Interviewer: The target is a Topoisomerase 6 subunit A/Spo11 TOPRIM domain-containing protein from bacteria.

Target sequence: MRGWCRLIQNDLKIPLYFFGDLDAYTIQNIYRTLKAGSAASLIRNSEFCAPEVRFLGVLPEDIKKYDLPDYPVREKDVQEGRALKKARDVLQNDPFFKDKKNKGLSNILNWLLKNKRRCEQQAYFSVAPDDPWMPEKIIIDKIKRKEFV

Starting minibinder: MSEEERERNREAMRRRLGNMKSVRDGDDVSLVIIIDPLDVDPESVLRKVRAAIAEAERIEKALNQ

In silico complex, binder last:
Amino acid sequence: MRGWCRLIQNDLKIPLYFFGDLDAYTIQNIYRTLKAGSAASLIRNSEFCAPEVRFLGVLPEDIKKYDLPDYPVREKDVQEGRALKKARDVLQNDPFFKDKKNKGLSNILNWLLKNKRRCEQQAYFSVAPDDPWMPEKIIIDKIKRKEFV
Amino acid sequence: MSEEERERNREAMRRRLGNMKSVRDGDDVSLVIIIDPLDVDPESVLRKVRAAIAEAERIEKALNQ
Repeated sequence: MRGWCRLIQNDLKIPLYFFGDLDAYTIQNIYRTLKAGSAASLIRNSEFCAPEVRFLGVLPEDIKKYDLPDYPVREKDVQEGRALKKARDVLQNDPFFKDKKNKGLSNILNWLLKNKRRCEQQAYFSVAPDDPWMPEKIIIDKIKRKEFV
Repeated sequence: MSEEERERNREAMRRRLGNMKSVRDGDDVSLVIIIDPLDVDPESVLRKVRAAIAEAERIEKALNQ
């Protein structure tokens, strides 16, 4: 088993950013695992984590700033429904979300719990529907302006 | 926005941006990892992280020549 995939990001000079959907599953399962690893993965691969990675979006503030289409969590969104049911307990009891270093992610998860809305990464296409480059331009702008958590 | 329109835009997102995008600002380079919501298994995300780290190492070597 290759356990040498250490936290190489600590040695890298090239910043890493993540871009994904605004929903509780992504925050609780994907971003948390990315920054802190999962317990099952950590038994063998404790150095897969990228603790210095930043999250560009979608962020709650992006919805108003870019006039993004968001929508309420639907009955058929089974994965998100499960994630929201756990979110209150996760915010109260998970050391990762209680750590001040992860306050940005905790604020996002709390926003999701309160509002029960989703915004998908492809929503950025609505900013300029006839410019297929607009999502990329927004990503670049967010990096330059440090609009990340 | 209709369900069909959202799905078309999601497919366009995958085609346009893929899984990873290099962003250049002068001499500064960054990597953006695009999370595919249809492939949200944590192990798959960790594979993407490994690929991004390898790409960052390659870029660093190229810049330090």

Designer: Every structure and binding effect we discuss is predicted by computation, not measured.

Interviewer: The first design changes the binder by N9->D/R10->S/E43->S. What happens?

Designer: N9 rests on target Q122 and F125, R10 forms salt bridges with target D21 and E120, and E43 has no lasting contact. Computed binding goes down. None of the new residues engages the target, and losing those helix 1 contacts probably explains the drop. The start remains our reference, the best design so far, on which each next design builds.

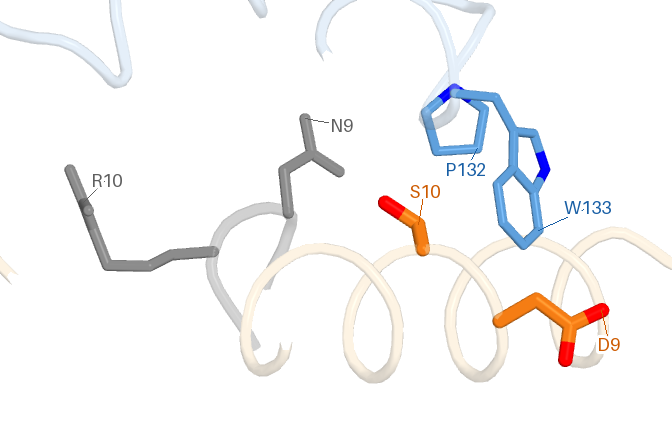
R10->S/N9->D with target P132 and W133, the old binder overlaid on the new pose (old side chains gray, new orange, target residues blue). Each close-up shows one of several predicted models, with close polar atoms joined by dashes; the discussion ignores those that don't recur across predictions.

Interviewer: What about I35->V/P37->D, in the loop after strand 2?

Designer: I35 touches target F18, F19 and I30, while P37 meets target D21. Computed binding goes up sharply, making this the reference. V35 keeps target F18 and its backbone hydrogen bonds, and D37 has no steady partner. The loop may settle more comfortably, but the contacts don't explain so large a gain.

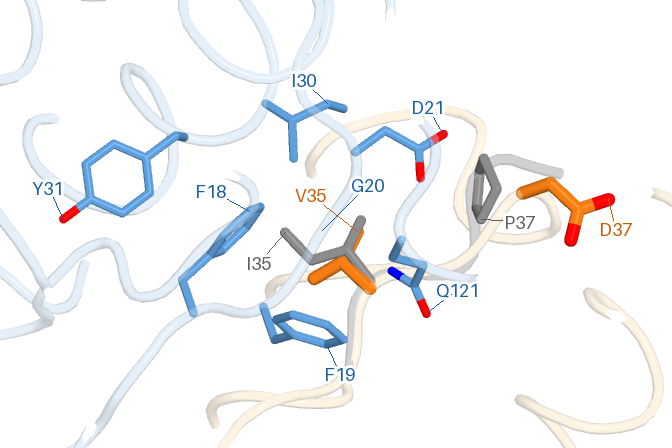
I35->V/P37->D with target F18, F19, D21 and I30.

Interviewer: And P42->F/A52->E/I53->Y, in helix 2?

Designer: P42 sits against target I30 and T33, A52 grazes target L16, and I53 meets target I8. The set is predicted to be severely damaging. No reliable complex emerges, perhaps because three larger side chains crowd this mostly nonpolar face.

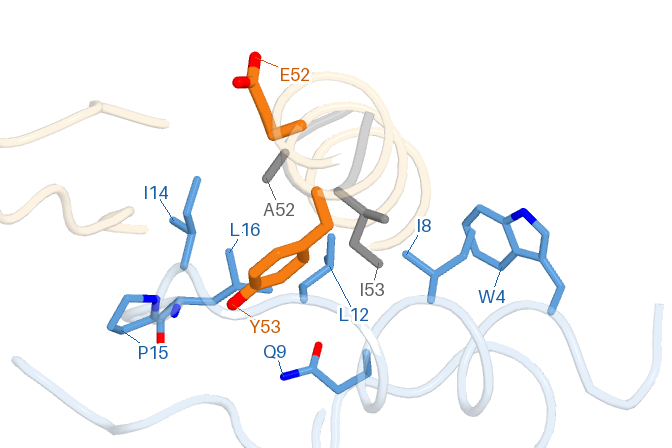
I53->Y/A52->E overlaid on the earlier pose, with target I8, L12 and L16.

Interviewer: How does E3->D/V23->L/S30->Y fare?

Designer: E3 pairs with target R74 and K76, V23 touches target I140 and I143, and S30 meets target Y17. Computed binding goes down. L23 and Y30 both find hydrophobic partners, but D3 loses the salt bridges, plausibly because aspartate has a shorter reach.

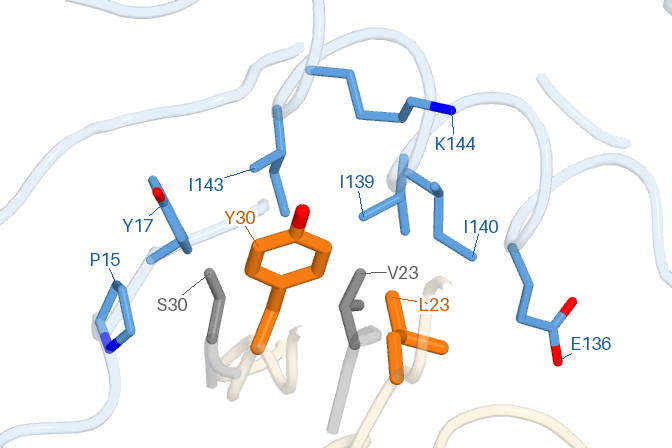
S30->Y/V23->L with target Y17, I139, I140 and I143.

Interviewer: What comes of R6->Y/A12->G/L31->T?

Designer: R6 contacts target Y71 and E120, and A12 touches target F125. L31, in strand 2, lies on target I14 and L16 while bonding to the target backbone. The prediction is strongly damaging, with no dependable placement. Glycine may loosen helix 1, and threonine may cover the hydrophobic patch poorly.

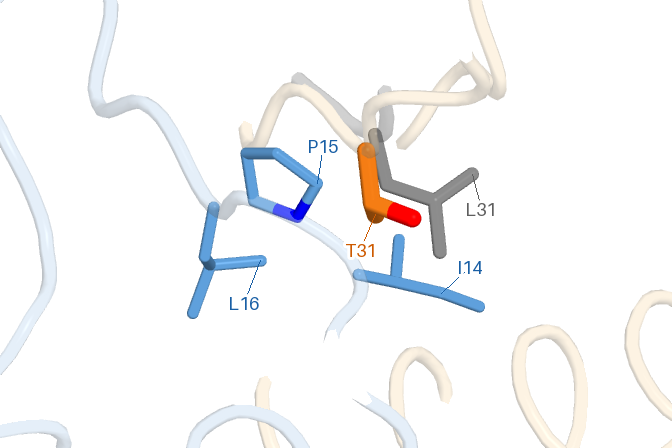
L31->T with target I14, P15 and L16.

Interviewer: And D25->N/L31->G/E60->P?

Designer: D25 leans on target K144, L31 covers that same patch, and E60 hydrogen-bonds to the backbone of target K13. Computed binding goes down steeply, and the binder's position is uncertain. Glycine could weaken the pairing strand, while proline could break helix 2.

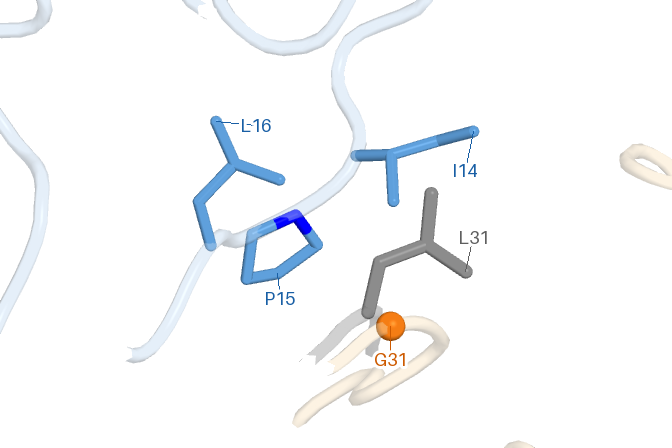
L31->G with target I14, P15 and L16.

Interviewer: What does K21->L/I34->H do?

Designer: K21, in strand 1, forms a salt bridge with target E136, and I34, in strand 2, rests on target F19. Together the changes are predicted to be very damaging. There is no trustworthy complex to inspect. Leucine cannot keep the charge pair, but neither change is isolated.

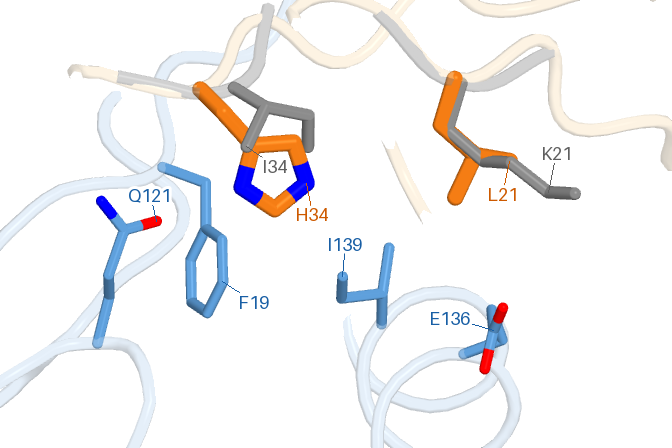
I34->H/K21->L with target F19, Q121 and E136.

Interviewer: How about V45->H/I59->R, in helix 2?

Designer: V45 touches target I30, and I59 touches target I14. Here computed binding goes down. H45 reaches target F18 and I30, but R59 leaves target I14, as does binder L31. Uncovering that nonpolar spot, or putting polar histidine among hydrophobic residues, may be the cost.

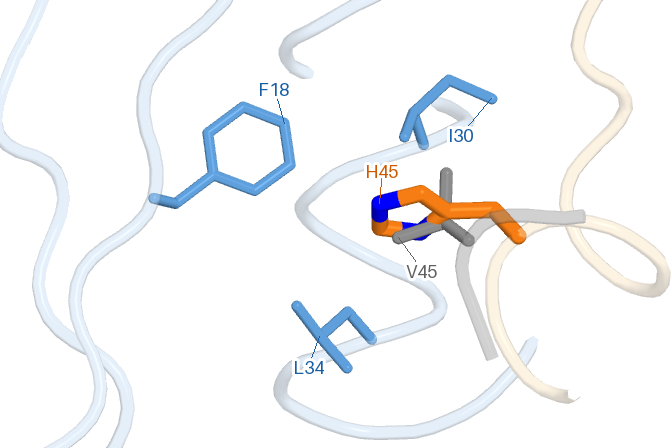
V45->H with target F18, I30 and L34.

Interviewer: And L31->A/V45->I/I59->L?

Designer: L31 and I59 share target I14, while V45 meets target I30. This combination is predicted to be damaging. A31 preserves the backbone pairing and I45 shifts to target L34, but neither A31 nor L59 holds target I14. That suggests side-chain fit matters alongside strand pairing.

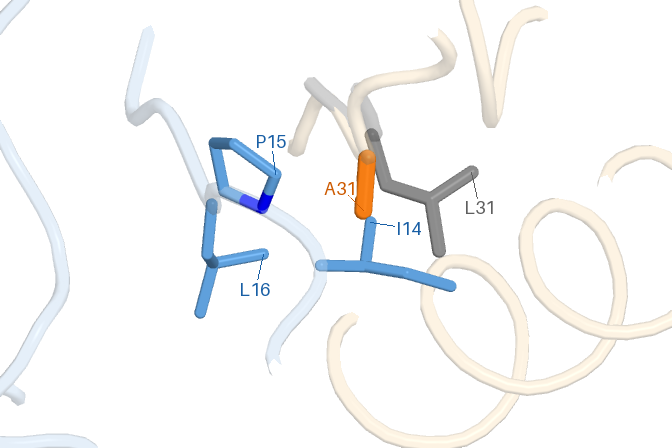
L31->A with target I14, P15 and L16.

Interviewer: What happens with E3->Y/V29->Y/V35->Y?

Designer: E3 pairs with target R74 and K76, V29 brushes target I14 and P15, and V35 sits on target F18. Computed binding goes down a long way. Y3 loses the salt bridges, Y29 stays marginal, and Y35 adds target I30. Lost charge pairing or a crowded loop could be responsible.

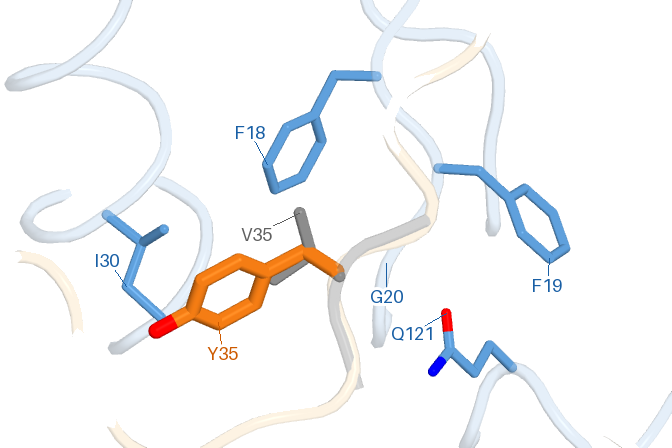
V35->Y with target F18, F19, I30 and Q121.

Interviewer: And with R6->Y/L17->F/E57->K?

Designer: R6 pairs with target E120 but lies near the target's positive R74 and R118. L17 touches target E136, and E57 skims target I8 and L12. The changes are predicted to be tolerated, leaving binding about level, so the reference stays. Y6 lies against target P69, Y71 and Q122, F17 adds target P135 and I139, and K57 rests on target L12. Extra packing and less repulsion may offset the lost salt bridge.

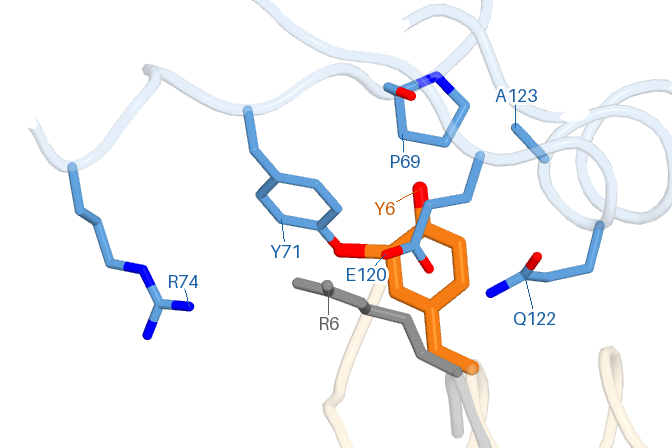
R6->Y with target P69, Y71, E120 and Q122.

Interviewer: Where does M13->Y/D25->E/L46->P lead?

Designer: M13 nestles among target F19, Q121, Q122, F125 and P135. D25 meets target K144, and L46 meets target F48. Computed binding goes down. Y13 and E25 keep those partners, but P46 hardly reaches its own. Proline probably distorts helix 2, and tyrosine may displace binder I34, which leaves target F19.

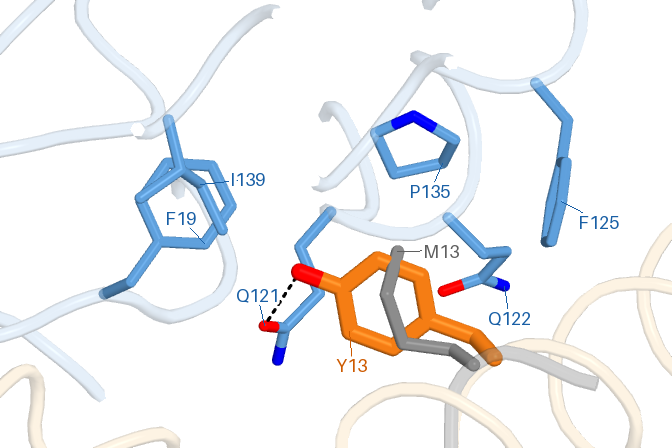
M13->Y with target F19, Q121, F125 and P135.

Interviewer: What about A12->E/I34->H/V45->I?

Designer: The old residues touch target F125, F19 and I30, respectively. This design is predicted to be advantageous and becomes the reference. All those contacts persist, while H34 adds a hydrogen bond to target Q121 and I45 extends over target T33 and L34. Both additions plausibly help, though each change also appears in an earlier losing design, so the accompanying changes matter.

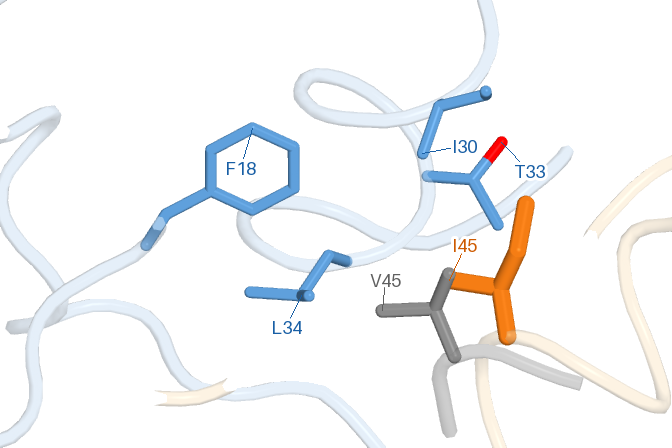
V45->I with target F18, I30, T33 and L34.

Interviewer: How does K21->L/V40->T compare?

Designer: K21 now only grazes target E136, and V40, in the loop, makes a backbone hydrogen bond to target Y25. Computed binding goes down heavily, with no convincing arrangement of the pair. A second collapse involving L21 casts suspicion on it, although the old lysine's faint contact doesn't explain why.

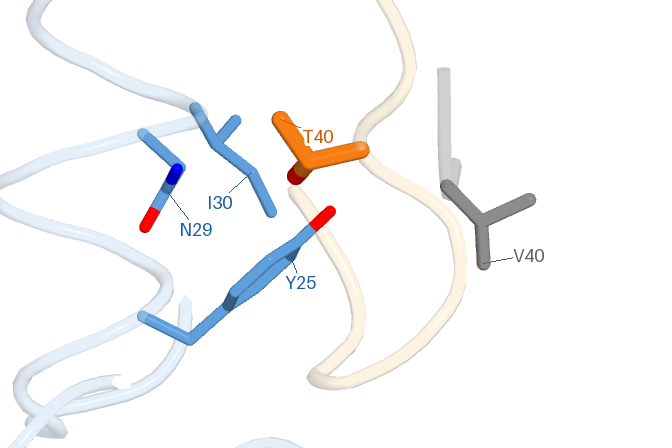
V40->T overlaid on the earlier pose, with target Y25, N29 and I30.

Interviewer: And M13->Q/L17->V/E60->Y?

Designer: M13 and L17 both reach target F19 from helix 1, and E60 bonds to the backbone of target K13 and I14. These changes are predicted to be highly damaging. Q13 hydrogen-bonds to target Q121 but leaves target F19 and P135, V17 loses contact, and Y60 gives up the backbone bonds. Thinner hydrophobic packing beneath helix 1 is a likely cause.

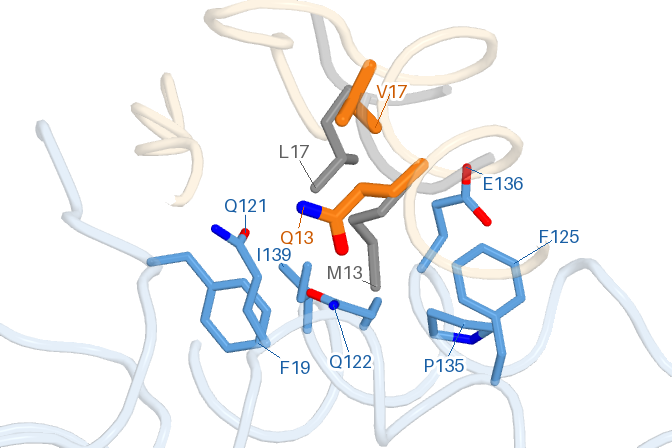
M13->Q/L17->V with target F19, Q121, P135 and I139.

Interviewer: What follows from D39->S/I45->M/R50->K?

Designer: D39 brushes target I30, I45 covers target I30, T33 and L34, and R50 lies on target F48. Computed binding goes down markedly. S39 remains peripheral, M45 loses target I30, and K50 lets go of target F48. Branched isoleucine and arginine's flat tip may fit these surfaces better than their chemical relatives do.

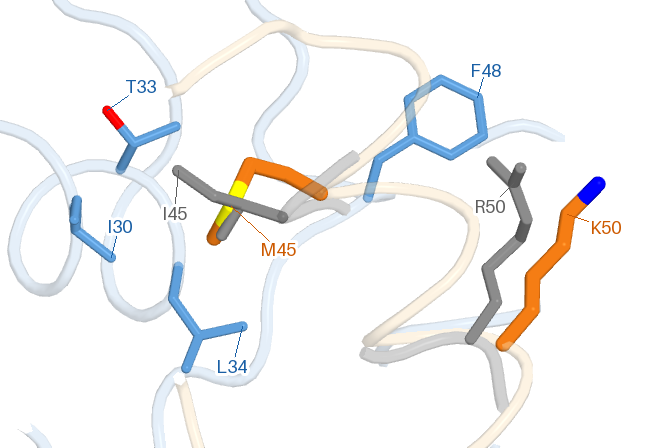
I45->M/R50->K with target I30, T33, L34 and F48.

Interviewer: What about N9->L/D41->S/E60->Q?

Designer: N9 touches target Q122 and F125, D41 has no steady partner, and E60 contacts target L12, K13 and I14. Computed binding goes up, and this becomes the reference. L9 keeps the same partners, S41 stays free, and Q60 retains only packing against target K13. Leucine probably suits the aromatic ring better, though removing two negative charges could also contribute.

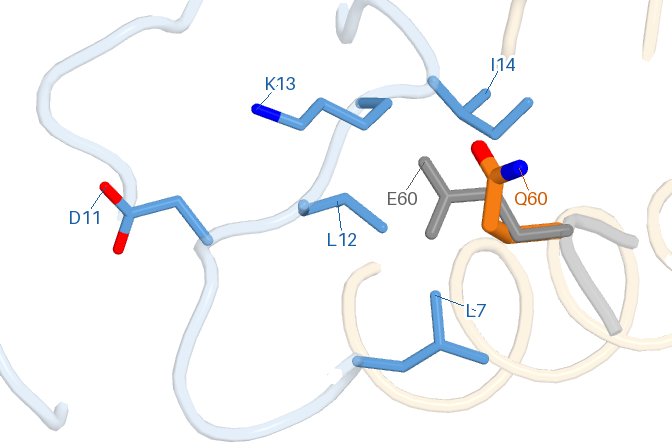
E60->Q with target L12, K13 and I14.

Interviewer: And I33->Y/D39->Q?

Designer: I33 pairs with the backbone of target Y17 and F19 and touches target L34, while D39 has no lasting contact. The pair is predicted to be severely damaging, leaving the binder without a clear placement. Tyrosine may be too bulky beside the paired strands.

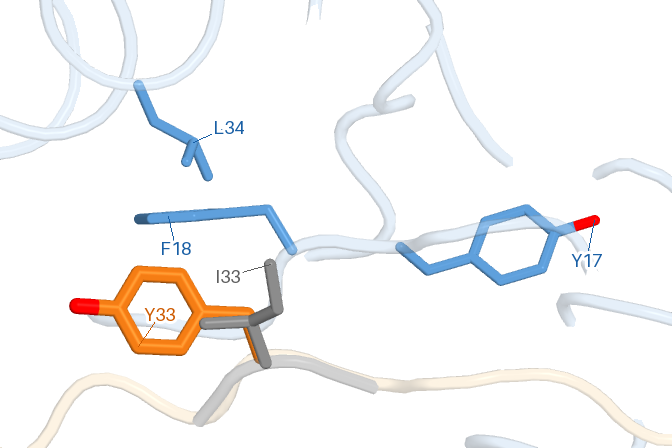
I33->Y with target Y17, F18 and L34.

Interviewer: How does R16->Y/D39->R turn out?

Designer: R16 lies against target F125, P132 and W133 and forms a salt bridge with target E136, while D39 is unengaged. Computed binding goes down greatly, and the new contacts are uncertain. Losing arginine's charge pair may matter. However, every design changing D39 fares badly, so that residue might support the binder's loop.

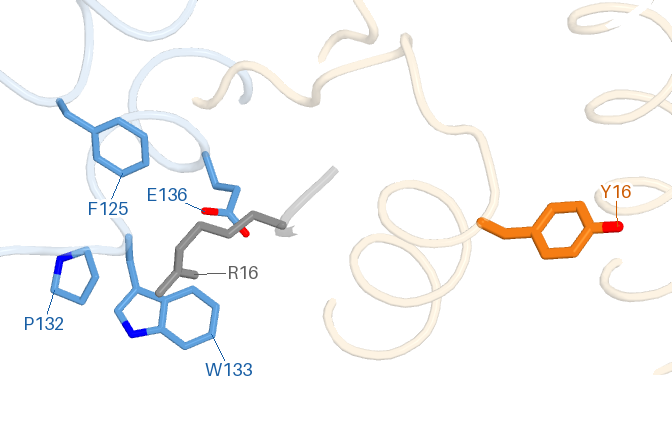
R16->Y overlaid on the earlier pose, with target F125, P132, W133 and E136.

Interviewer: Which design is best overall?

Designer: The one carrying N9->L/A12->E/I34->H/I35->V/P37->D/D41->S/V45->I/E60->Q. Its computed binding is far above the start's, and its interface is modelled with confidence.

Final sequence: MSEEERERLREEMRRRLGNMKSVRDGDDVSLVIHVDDLDVSPESILRKVRAAIAEAERIQKALNQ

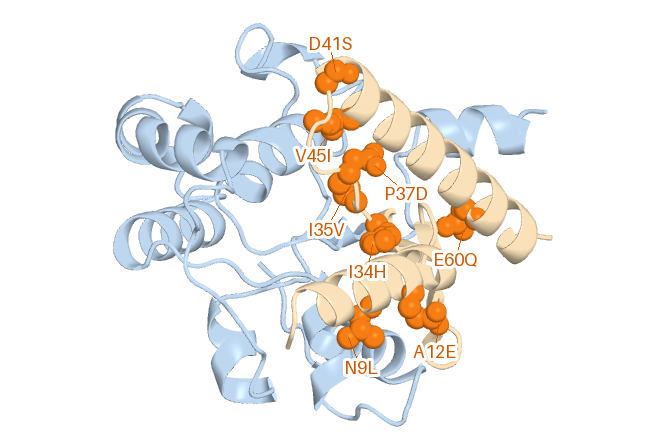
The final complex, with the target pale blue, the binder pale orange and side chains differing from the start as orange spheres.

Interviewer: So what does this target want from a binder?

Designer: The predictions favor a strand whose backbone, at binder positions 31, 33 and 35, pairs with target P15, Y17 and F19. The preferred side chains there are aliphatic, as in L31, I33 and V35, with H34 offering a hydrogen bond to target Q121.

On helix 1, they favor hydrophobic L9, M13 and L17 over target F125 and F19. Complementary charges surround these: binder E3 with target R74 and K76, binder R10 with target D21, and binder R16 and K21 with target E136. On helix 2, they favor branched I45 against target I30, T33 and L34, R50 against target F48, and I59 against target I14.

They disfavor proline within helix 2, small or polar residues at binder position 31, tyrosine at 33 or 35, and leucine at 21, and they suggest keeping binder D39. Because the changes come in groups, each single-position preference remains an inference.